The target was the YlqD protein from Pectinatus, or possibly a single domain of it.

Target sequence: MDSITLQSPVTVKAKVTEKFKTDMLFNLKREIEKIDAEVSHIDKDMKQLLAEENNDMQRVSAMLQRMEEEKHKRLSYKENLNHKIADTEGLEIGAEVVQGTLQRLIEIKVGDMMPEIMNTELLVEDGKIIEMRA

The site lay mainly along two helical stretches, where charged side chains surrounded a hydrophobic patch, with strands at one edge. The binder was an antibody Fv of 235 residues.

Starting design: VH: QVQLQQSGPRLVRPSQTLSLTCAISGDSIDSIKAYWSWIRQSPSRGLEWLGRTNFLLGQTNYYAVSVKSRITVNPDTSRNQFTLQLNSVTPEDTALYYCARMSRGEDAPDAFDYWGQGTLVTVSS VL: QSALTQPASVSGSPGQSITISCTGTSSDVGGLLYLSWYQQHPDKAPKVLLYDVSKRPSGVSSRFSGSKSGNTASLTISGLQAEDQADYHCSSYASSFLWVFGGGTKLTVL

Modelled complex:
């Protein structure tokens, strides 16, 4: 056996730029707009349910509880988005943030140095790979 | 240029699991500027959104109510791809299956801007 | 039945303008949130034409325009050409982080 082929992880990091922050904030704020519209819709539906005639109060109470649970899930998600907005606003230009992991195929043989094989990172700036680290 | 390349079997027997793969090039599956979806098309139902995976607030999935009990969308960050797994299929699941990217950037936000070529899957004994 | 209703077919002659409607029929989609339009030629994947009701992505002809009034959105194709013969789909956000498509409209260029 002369060599073997392995999958090895590659850490992908983004270098924070003004564009990076602008794009992240645009995405997060647009997601919040969607949630705000949906919460408004749930509030309107709850008001309409309460205005209907011939209602079984046990059925109405159960439906309202379900609607409140759905509203709460959305408000909790919005809170998480607001936390990420604050985190993004606080990022320093030039900081590095982990984006995820890719895999590469590597061929290894007797004599190879394990640290060089196992510690690969890609640094990405505005979509462009600007550095590869071993 | 973003490309989505689909693979998987074209014939599946009833009660089995349909499994399709979408490989991504020109973008990263864990990008916060994209959501990754499966959409199918049939003459009787037209285009039908099935579900998505995304990484905006960590890895999360959302599924259409009609398939929620049977569907899984699995991201594979190590291979930059995502899979559709639809359990307990019936002939009504016969359709042309697409993977698609939903843009979250400034150009075409909340629209499906890149699609795979489609895979026609027939569910038949 | 789709929550977004489109006419099954429309037709027009070269050079004319035509309009395709998309109507939200339930409370979830009546607002037509983040409404987008797609063109699909036979044996091809859909291609995005419009987002946010009326905005064109880079590379889409200005012959395609969109509008919304009440719970109905409209795609207008001006200066109709033979290559516009295709299926057209609308899509909108629905509640619970779900997306829906309209039933589709077949455009025939006469």

Residues are numbered sequentially along each chain, and those of the binder are marked heavy or light. All contacts and outcomes here were computed from predicted structures and their interfaces, and none was measured.

At the start, heavy Leu56 and Leu57 covered the patch around target Leu28, Tyr77 and Leu81. Beside it, heavy Arg104, heavy Asp110 and light Asp52 formed salt bridges along target Arg30, Glu31 and Lys34, while CDR-L3 gathered around target Glu38. Each variant was built from and compared with the template, meaning the best design up to that point.

## Variant 1: heavy L57F

Phenylalanine replaced heavy Leu57, a CDR-H2 residue that rested against target Tyr77, Asn80, Leu81 and Lys84. The variant came out far behind in the prediction. No reliable pose emerged, so its contacts could not be read. Both side chains are hydrophobic, which suggested that the larger, rigid ring was a poor match in shape.

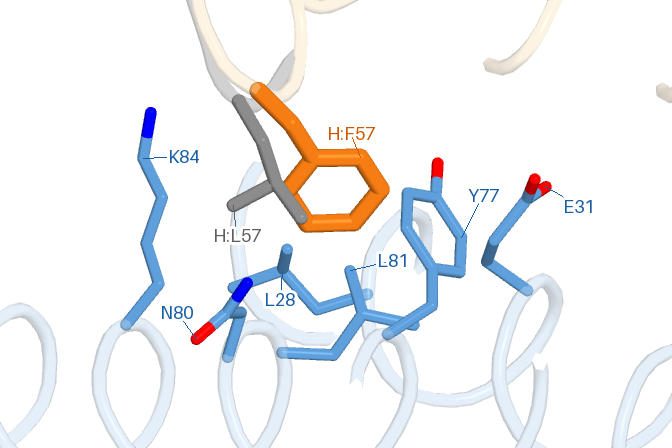
Heavy L57F overlaid on the template's pose, with the old side chain gray, the new one orange, and target residues including Tyr77, Leu81 and Lys84 blue. Dashes in these pictures mark polar contacts in a single prediction; only those that persist from model to model count as bonds in the text.

## Variant 2: heavy K33F

Heavy Lys33 in CDR-H1 formed a salt bridge with target Asp23. With phenylalanine in its place, the design came out ahead and became the template.

The ring lay against target Asp23 and Met24. Elsewhere, heavy Glu106 gained a salt bridge to target Lys19, and heavy Asp110 lost its packing against target Arg30. Exposed salt bridges compete with water and often contribute little, so covering the methionine was probably a good exchange.

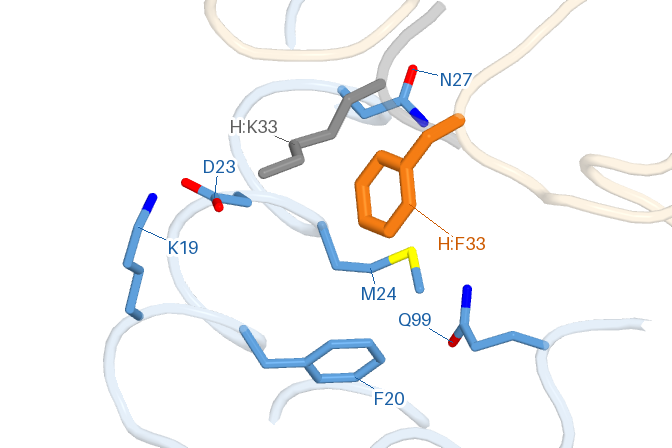
Heavy K33F with target Lys19, Phe20, Asp23 and Met24.

## Variant 3: heavy L57F

Heavy L57F was tried on the new template, where the leucine still met target Tyr77, Asn80, Leu81 and Lys84. The prediction put it behind. The ring reached the same residues, but heavy Ile32 lost its backbone hydrogen bond to target Asn27, heavy Arg104 gained one there, and heavy Phe33 left target Asp23. Making room for the ring may have shifted neighbouring loops.

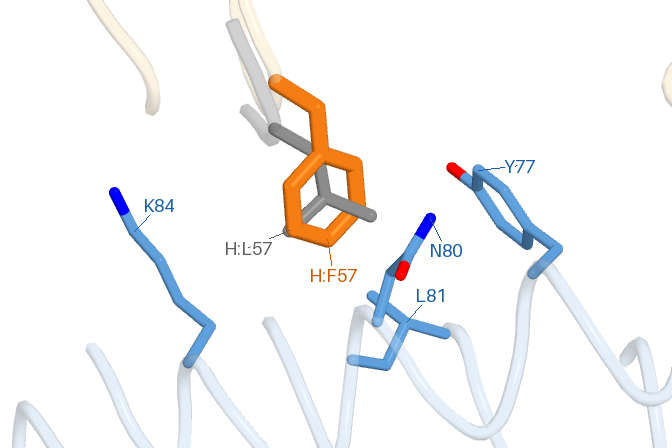
Heavy L57F beside target Tyr77, Asn80, Leu81 and Lys84.

## Variant 4: heavy S28F

Heavy Ser28 in CDR-H1, which only grazed target Gly100, Thr101 and Leu102, was changed to phenylalanine. This variant came out ahead, and the substitution was carried forward. The ring settled against target Val12 and Leu102, apparently covering hydrophobic strand surface that serine was too small and polar to use.

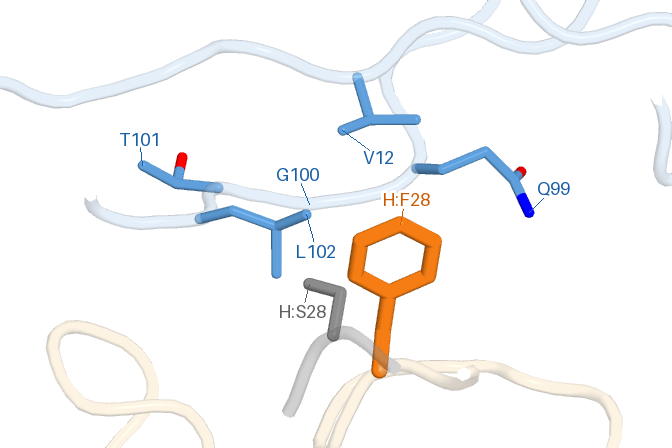
Heavy S28F with target Val12 and Gln99 through Leu102.

## Variant 5: heavy L57F

With both CDR-H1 phenylalanines in place, heavy L57F again replaced the leucine lying on target Tyr77, Asn80, Leu81 and Lys84. It came out far behind, and the complex could not be placed with confidence. The gains in another loop had evidently not made this position more accepting of a ring.

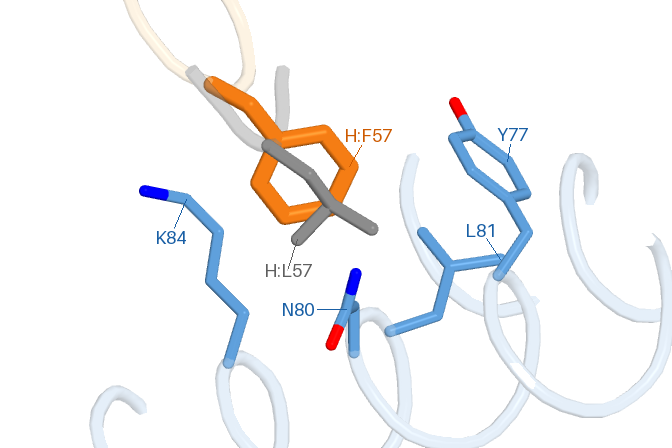
Heavy L57F and target Tyr77, Asn80, Leu81 and Lys84.

## Variant 6: heavy D30N

Heavy Asp30 in CDR-H1 lightly brushed target Gln99 and Gly100. Substituting asparagine, its neutral counterpart, left the design about level with the template, and the change was not kept. The contact stayed just as faint, suggesting that the charge mattered little here.

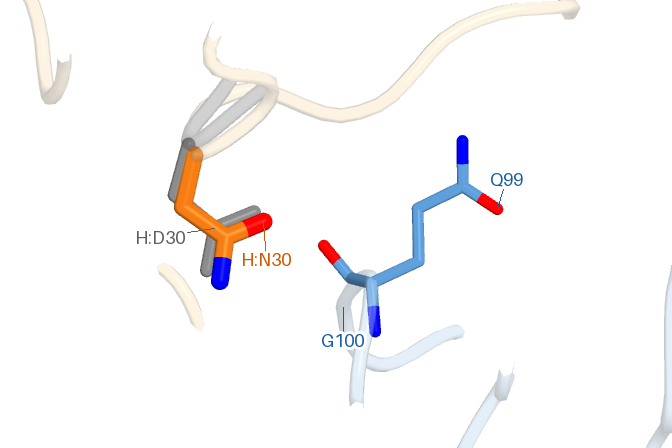
Heavy D30N near target Gln99 and Gly100.

## Variant 7: heavy L56I

Isoleucine took the place of heavy Leu56, which sat against target Leu28, Glu31 and Leu81. The two designs came out roughly even, so leucine stayed. Isoleucine met the same residues, and its equal hydrophobic bulk seemed sufficient despite the different branching.

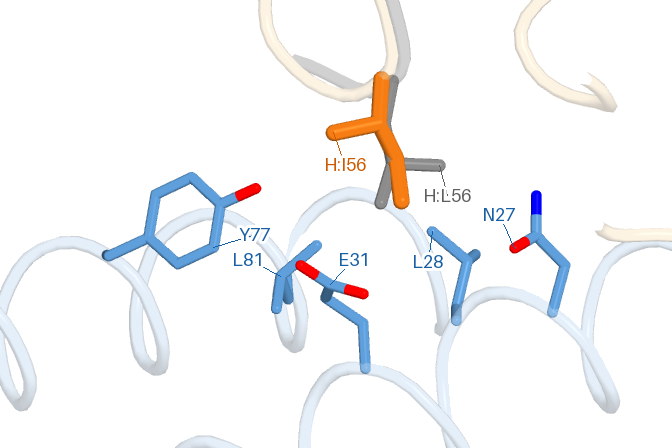
Heavy L56I among target Leu28, Glu31 and Leu81.

## Variant 8: heavy F55Y/T60Q and light G30L

This variant combined heavy F55Y/T60Q in CDR-H2 with light G30L in CDR-L1. None of the old residues had touched the target consistently. The combination came out ahead in the prediction, and all three substitutions entered the template.

Heavy Gln60 hydrogen-bonded to target Tyr77, light Leu30 leaned on target Ala37 and Glu38, and heavy Tyr55 made no lasting contact. The longer glutamine and leucine plausibly widened the interface, but no substitution was tested alone, so the credit could not be divided.

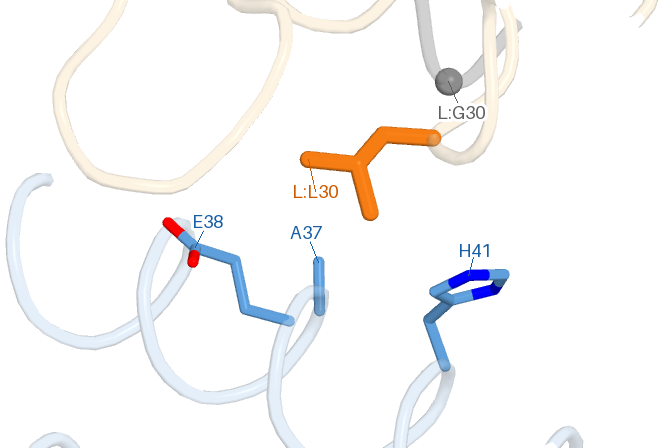
Light G30L with target Ala37, Glu38 and His41.

## Variant 9: light V29L

Light Val29 in CDR-L1, in contact with target His41, was lengthened to leucine. The variant came out neither ahead nor behind, and the template stood. Leucine touched the same histidine, and its extra carbon appeared to find nothing more to cover.

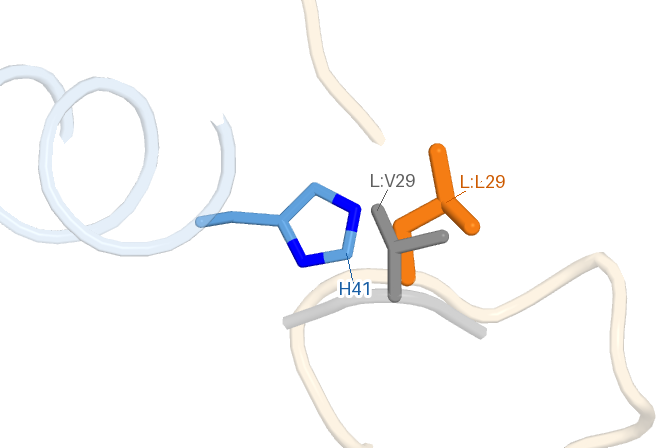
Light V29L beside target His41.

## Variant 10: light V29Y

The same light Val29, resting on target His41, was next replaced with tyrosine. Again the prediction was about level, and valine remained. Tyrosine held no steady contact with the target, which implied that the packing on the histidine had been worth little.

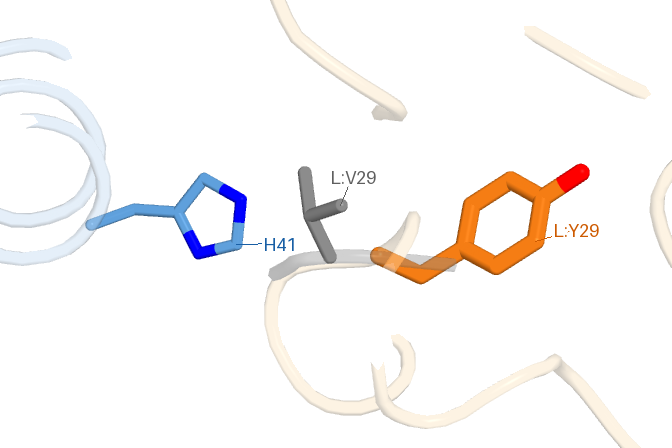
Light V29Y with target His41.

## Variant 11: heavy L56V and light D52N/S96Y

Heavy L56V shortened the leucine on target Leu28, Glu31 and Leu81, whose backbone also hydrogen-bonded to target Lys84. Light D52N/S96Y replaced an aspartate paired with target Arg30 and a serine that hydrogen-bonded to target Arg74 and, by its backbone, to target Glu38.

The variant came out far behind, with no dependable pose. Reduced packing, a lost salt bridge or crowding by tyrosine could each have contributed, and this variant could not separate them.

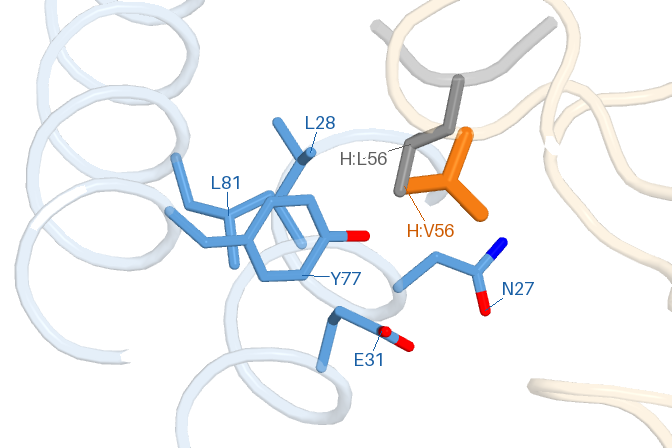
Heavy L56V with target Leu28, Glu31 and Leu81.

## Variant 12: heavy D30N

Heavy D30N returned on the current template, where the aspartate skimmed target Gln99, Gly100 and Thr101. It finished about even and was set aside. This time asparagine hydrogen-bonded to the backbone of target Gln99. A bond at the rim may simply replace one to water, bringing little net gain.

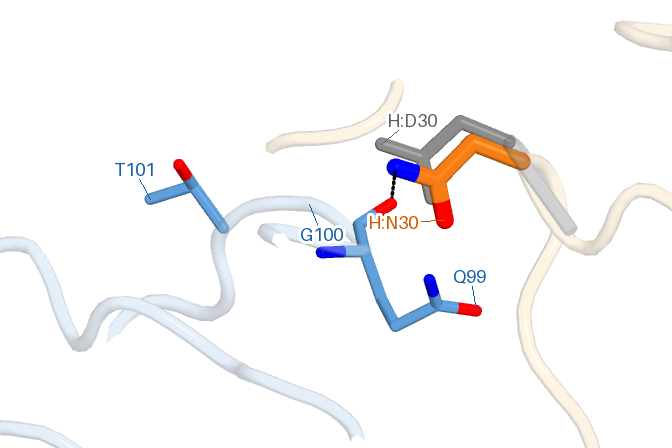
Heavy D30N near target Gln99, Gly100 and Thr101.

## Variant 13: light F97L

Leucine replaced light Phe97, which lay against target Ile35 and Tyr77 from CDR-L3. The prediction showed little difference, and phenylalanine was retained.

Leucine kept only the contact with target Tyr77. Meanwhile, heavy Tyr35 and Arg104 packed against target Glu31, and heavy Asp110 came close to that residue's like charge. These gains and losses may have cancelled.

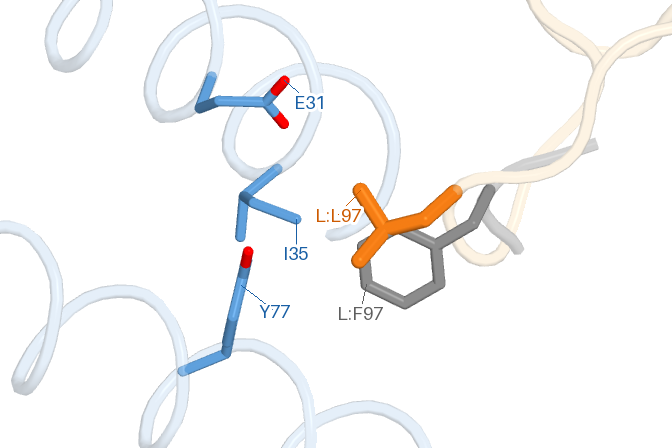
Light F97L with target Glu31, Ile35 and Tyr77.

## Variant 14: heavy D30Y/L57Y and light Y93G

Heavy D30Y/L57Y put tyrosines in place of the aspartate near target Gln99 through Thr101 and the leucine on target Tyr77, Asn80, Leu81 and Lys84. Light Y93G removed a ring that lay across target Lys34 and Glu38 and hydrogen-bonded to the latter.

Together they came out far behind, and no pose could be trusted. Another ring at heavy position 57 was a reasonable suspect, but so was the loss of light Tyr93, and no substitution was isolated.

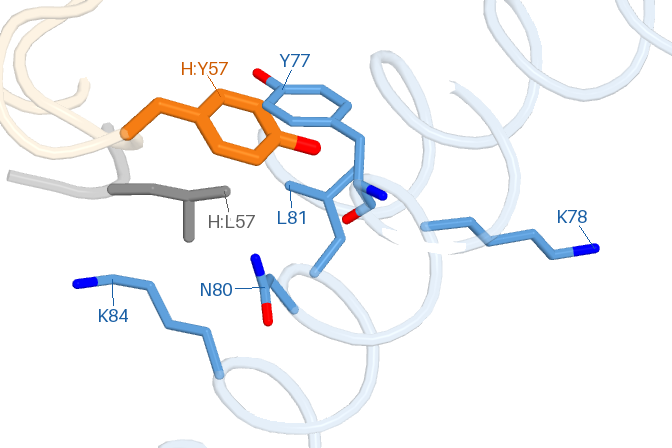
Heavy L57Y overlaid on the template's pose, with target Tyr77, Asn80, Leu81 and Lys84.

## Variant 15: light S95T

Light Ser95 in CDR-L3, which sat against target Glu38, became threonine. The result was roughly a tie, leaving the template unchanged. Threonine only brushed the glutamate, so close packing at this position was probably a minor contribution.

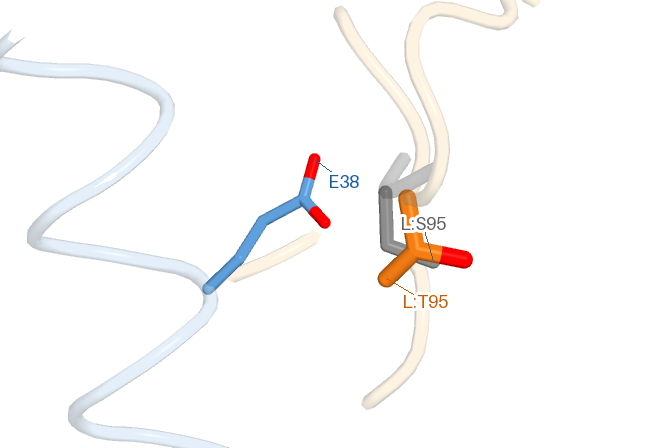
Light S95T beside target Glu38.

## Variant 16: heavy L56V

Heavy L56V was now made alone, at the leucine that covered target Leu28, Glu31 and Leu81 and made a backbone hydrogen bond to target Lys84. It came out far behind in the prediction.

Valine kept the backbone bond but lost the packing. Heavy Phe28 also parted from target Val12, and heavy Leu57 from target Asn80. Because the similarly branched isoleucine had been tolerated, valine was most likely too short. This substitution alone could have accounted for variant 11, although that did not show its light-chain changes to be harmless.

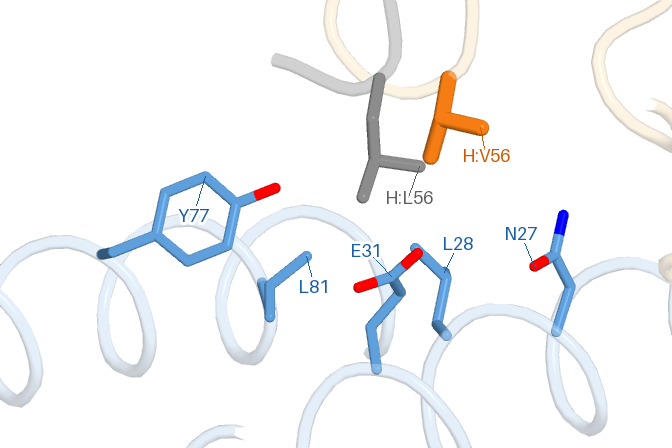
Heavy L56V and target Asn27, Leu28, Glu31, Tyr77 and Leu81.

## Variant 17: heavy L57Q

Glutamine, polar and close to leucine in size, replaced heavy Leu57 against target Tyr77, Asn80, Leu81 and Lys84. The prediction placed this variant far behind. Glutamine made only glancing contact with target Tyr77, and heavy Gln60 lost its hydrogen bond to that residue. Taken with the aromatic variants, this suggested that the position needed both a nonpolar side chain and a shape like leucine's.

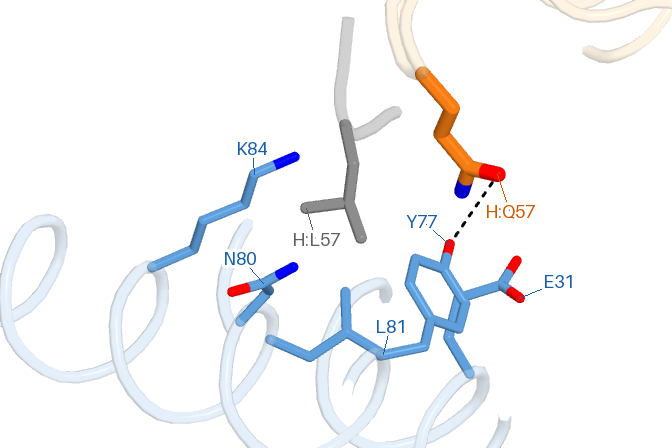
Heavy L57Q with target Tyr77, Asn80, Leu81 and Lys84.

## The final design

The best design was variant 8, which carried heavy S28F/K33F/F55Y/T60Q and light G30L. It came out far ahead of the starting design in the prediction, and its interface was modelled with moderate confidence.

Final design: VH: QVQLQQSGPRLVRPSQTLSLTCAISGDFIDSIFAYWSWIRQSPSRGLEWLGRTNYLLGQQNYYAVSVKSRITVNPDTSRNQFTLQLNSVTPEDTALYYCARMSRGEDAPDAFDYWGQGTLVTVSS VL: QSALTQPASVSGSPGQSITISCTGTSSDVLGLLYLSWYQQHPDKAPKVLLYDVSKRPSGVSSRFSGSKSGNTASLTISGLQAEDQADYHCSSYASSFLWVFGGGTKLTVL

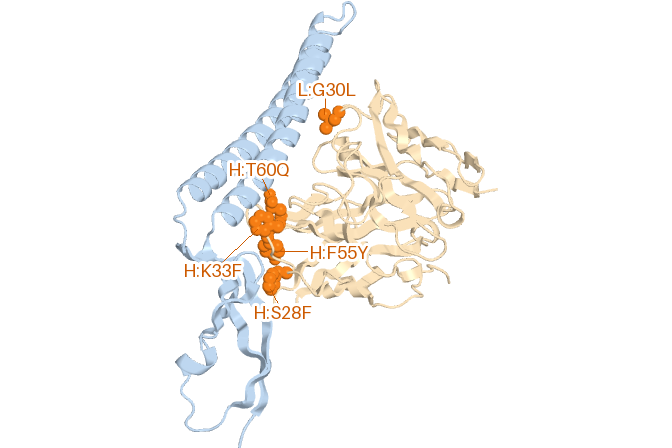
The whole final complex, with the target pale blue, the binder pale orange, and side chains that differ from the start as orange spheres.

## What the predictions favored

At the core, the predictions favored medium-sized aliphatic side chains: leucine or isoleucine at heavy 56, against target Leu28 and Leu81, and leucine at heavy 57, against target Tyr77 and Leu81. Toward the edge they favored phenylalanine at heavy 28, over target Val12 and Leu102, and at heavy 33, which in the final model met target Phe20, Asp23 and Met24. Heavy Tyr55, heavy Gln60 and light Leu30 were supported only as a group.

The charged helix face kept complementary partners. Heavy Arg104 paired with target Glu31, heavy Asp110 with target Arg30 and Lys34, and light Asp52 with target Arg30, while light Tyr93 and Ser96 hydrogen-bonded to target Glu38. None was changed alone, so their importance was inferred mainly from the model. Single substitutions at heavy 30 and light 29, 95 and 97 made little difference.

The changes to avoid were shortening heavy 56 to valine and putting an aromatic ring or a polar amide at heavy 57. Predicted binding was best when that leucine pair stayed intact and larger side chains reached unused target surface around it.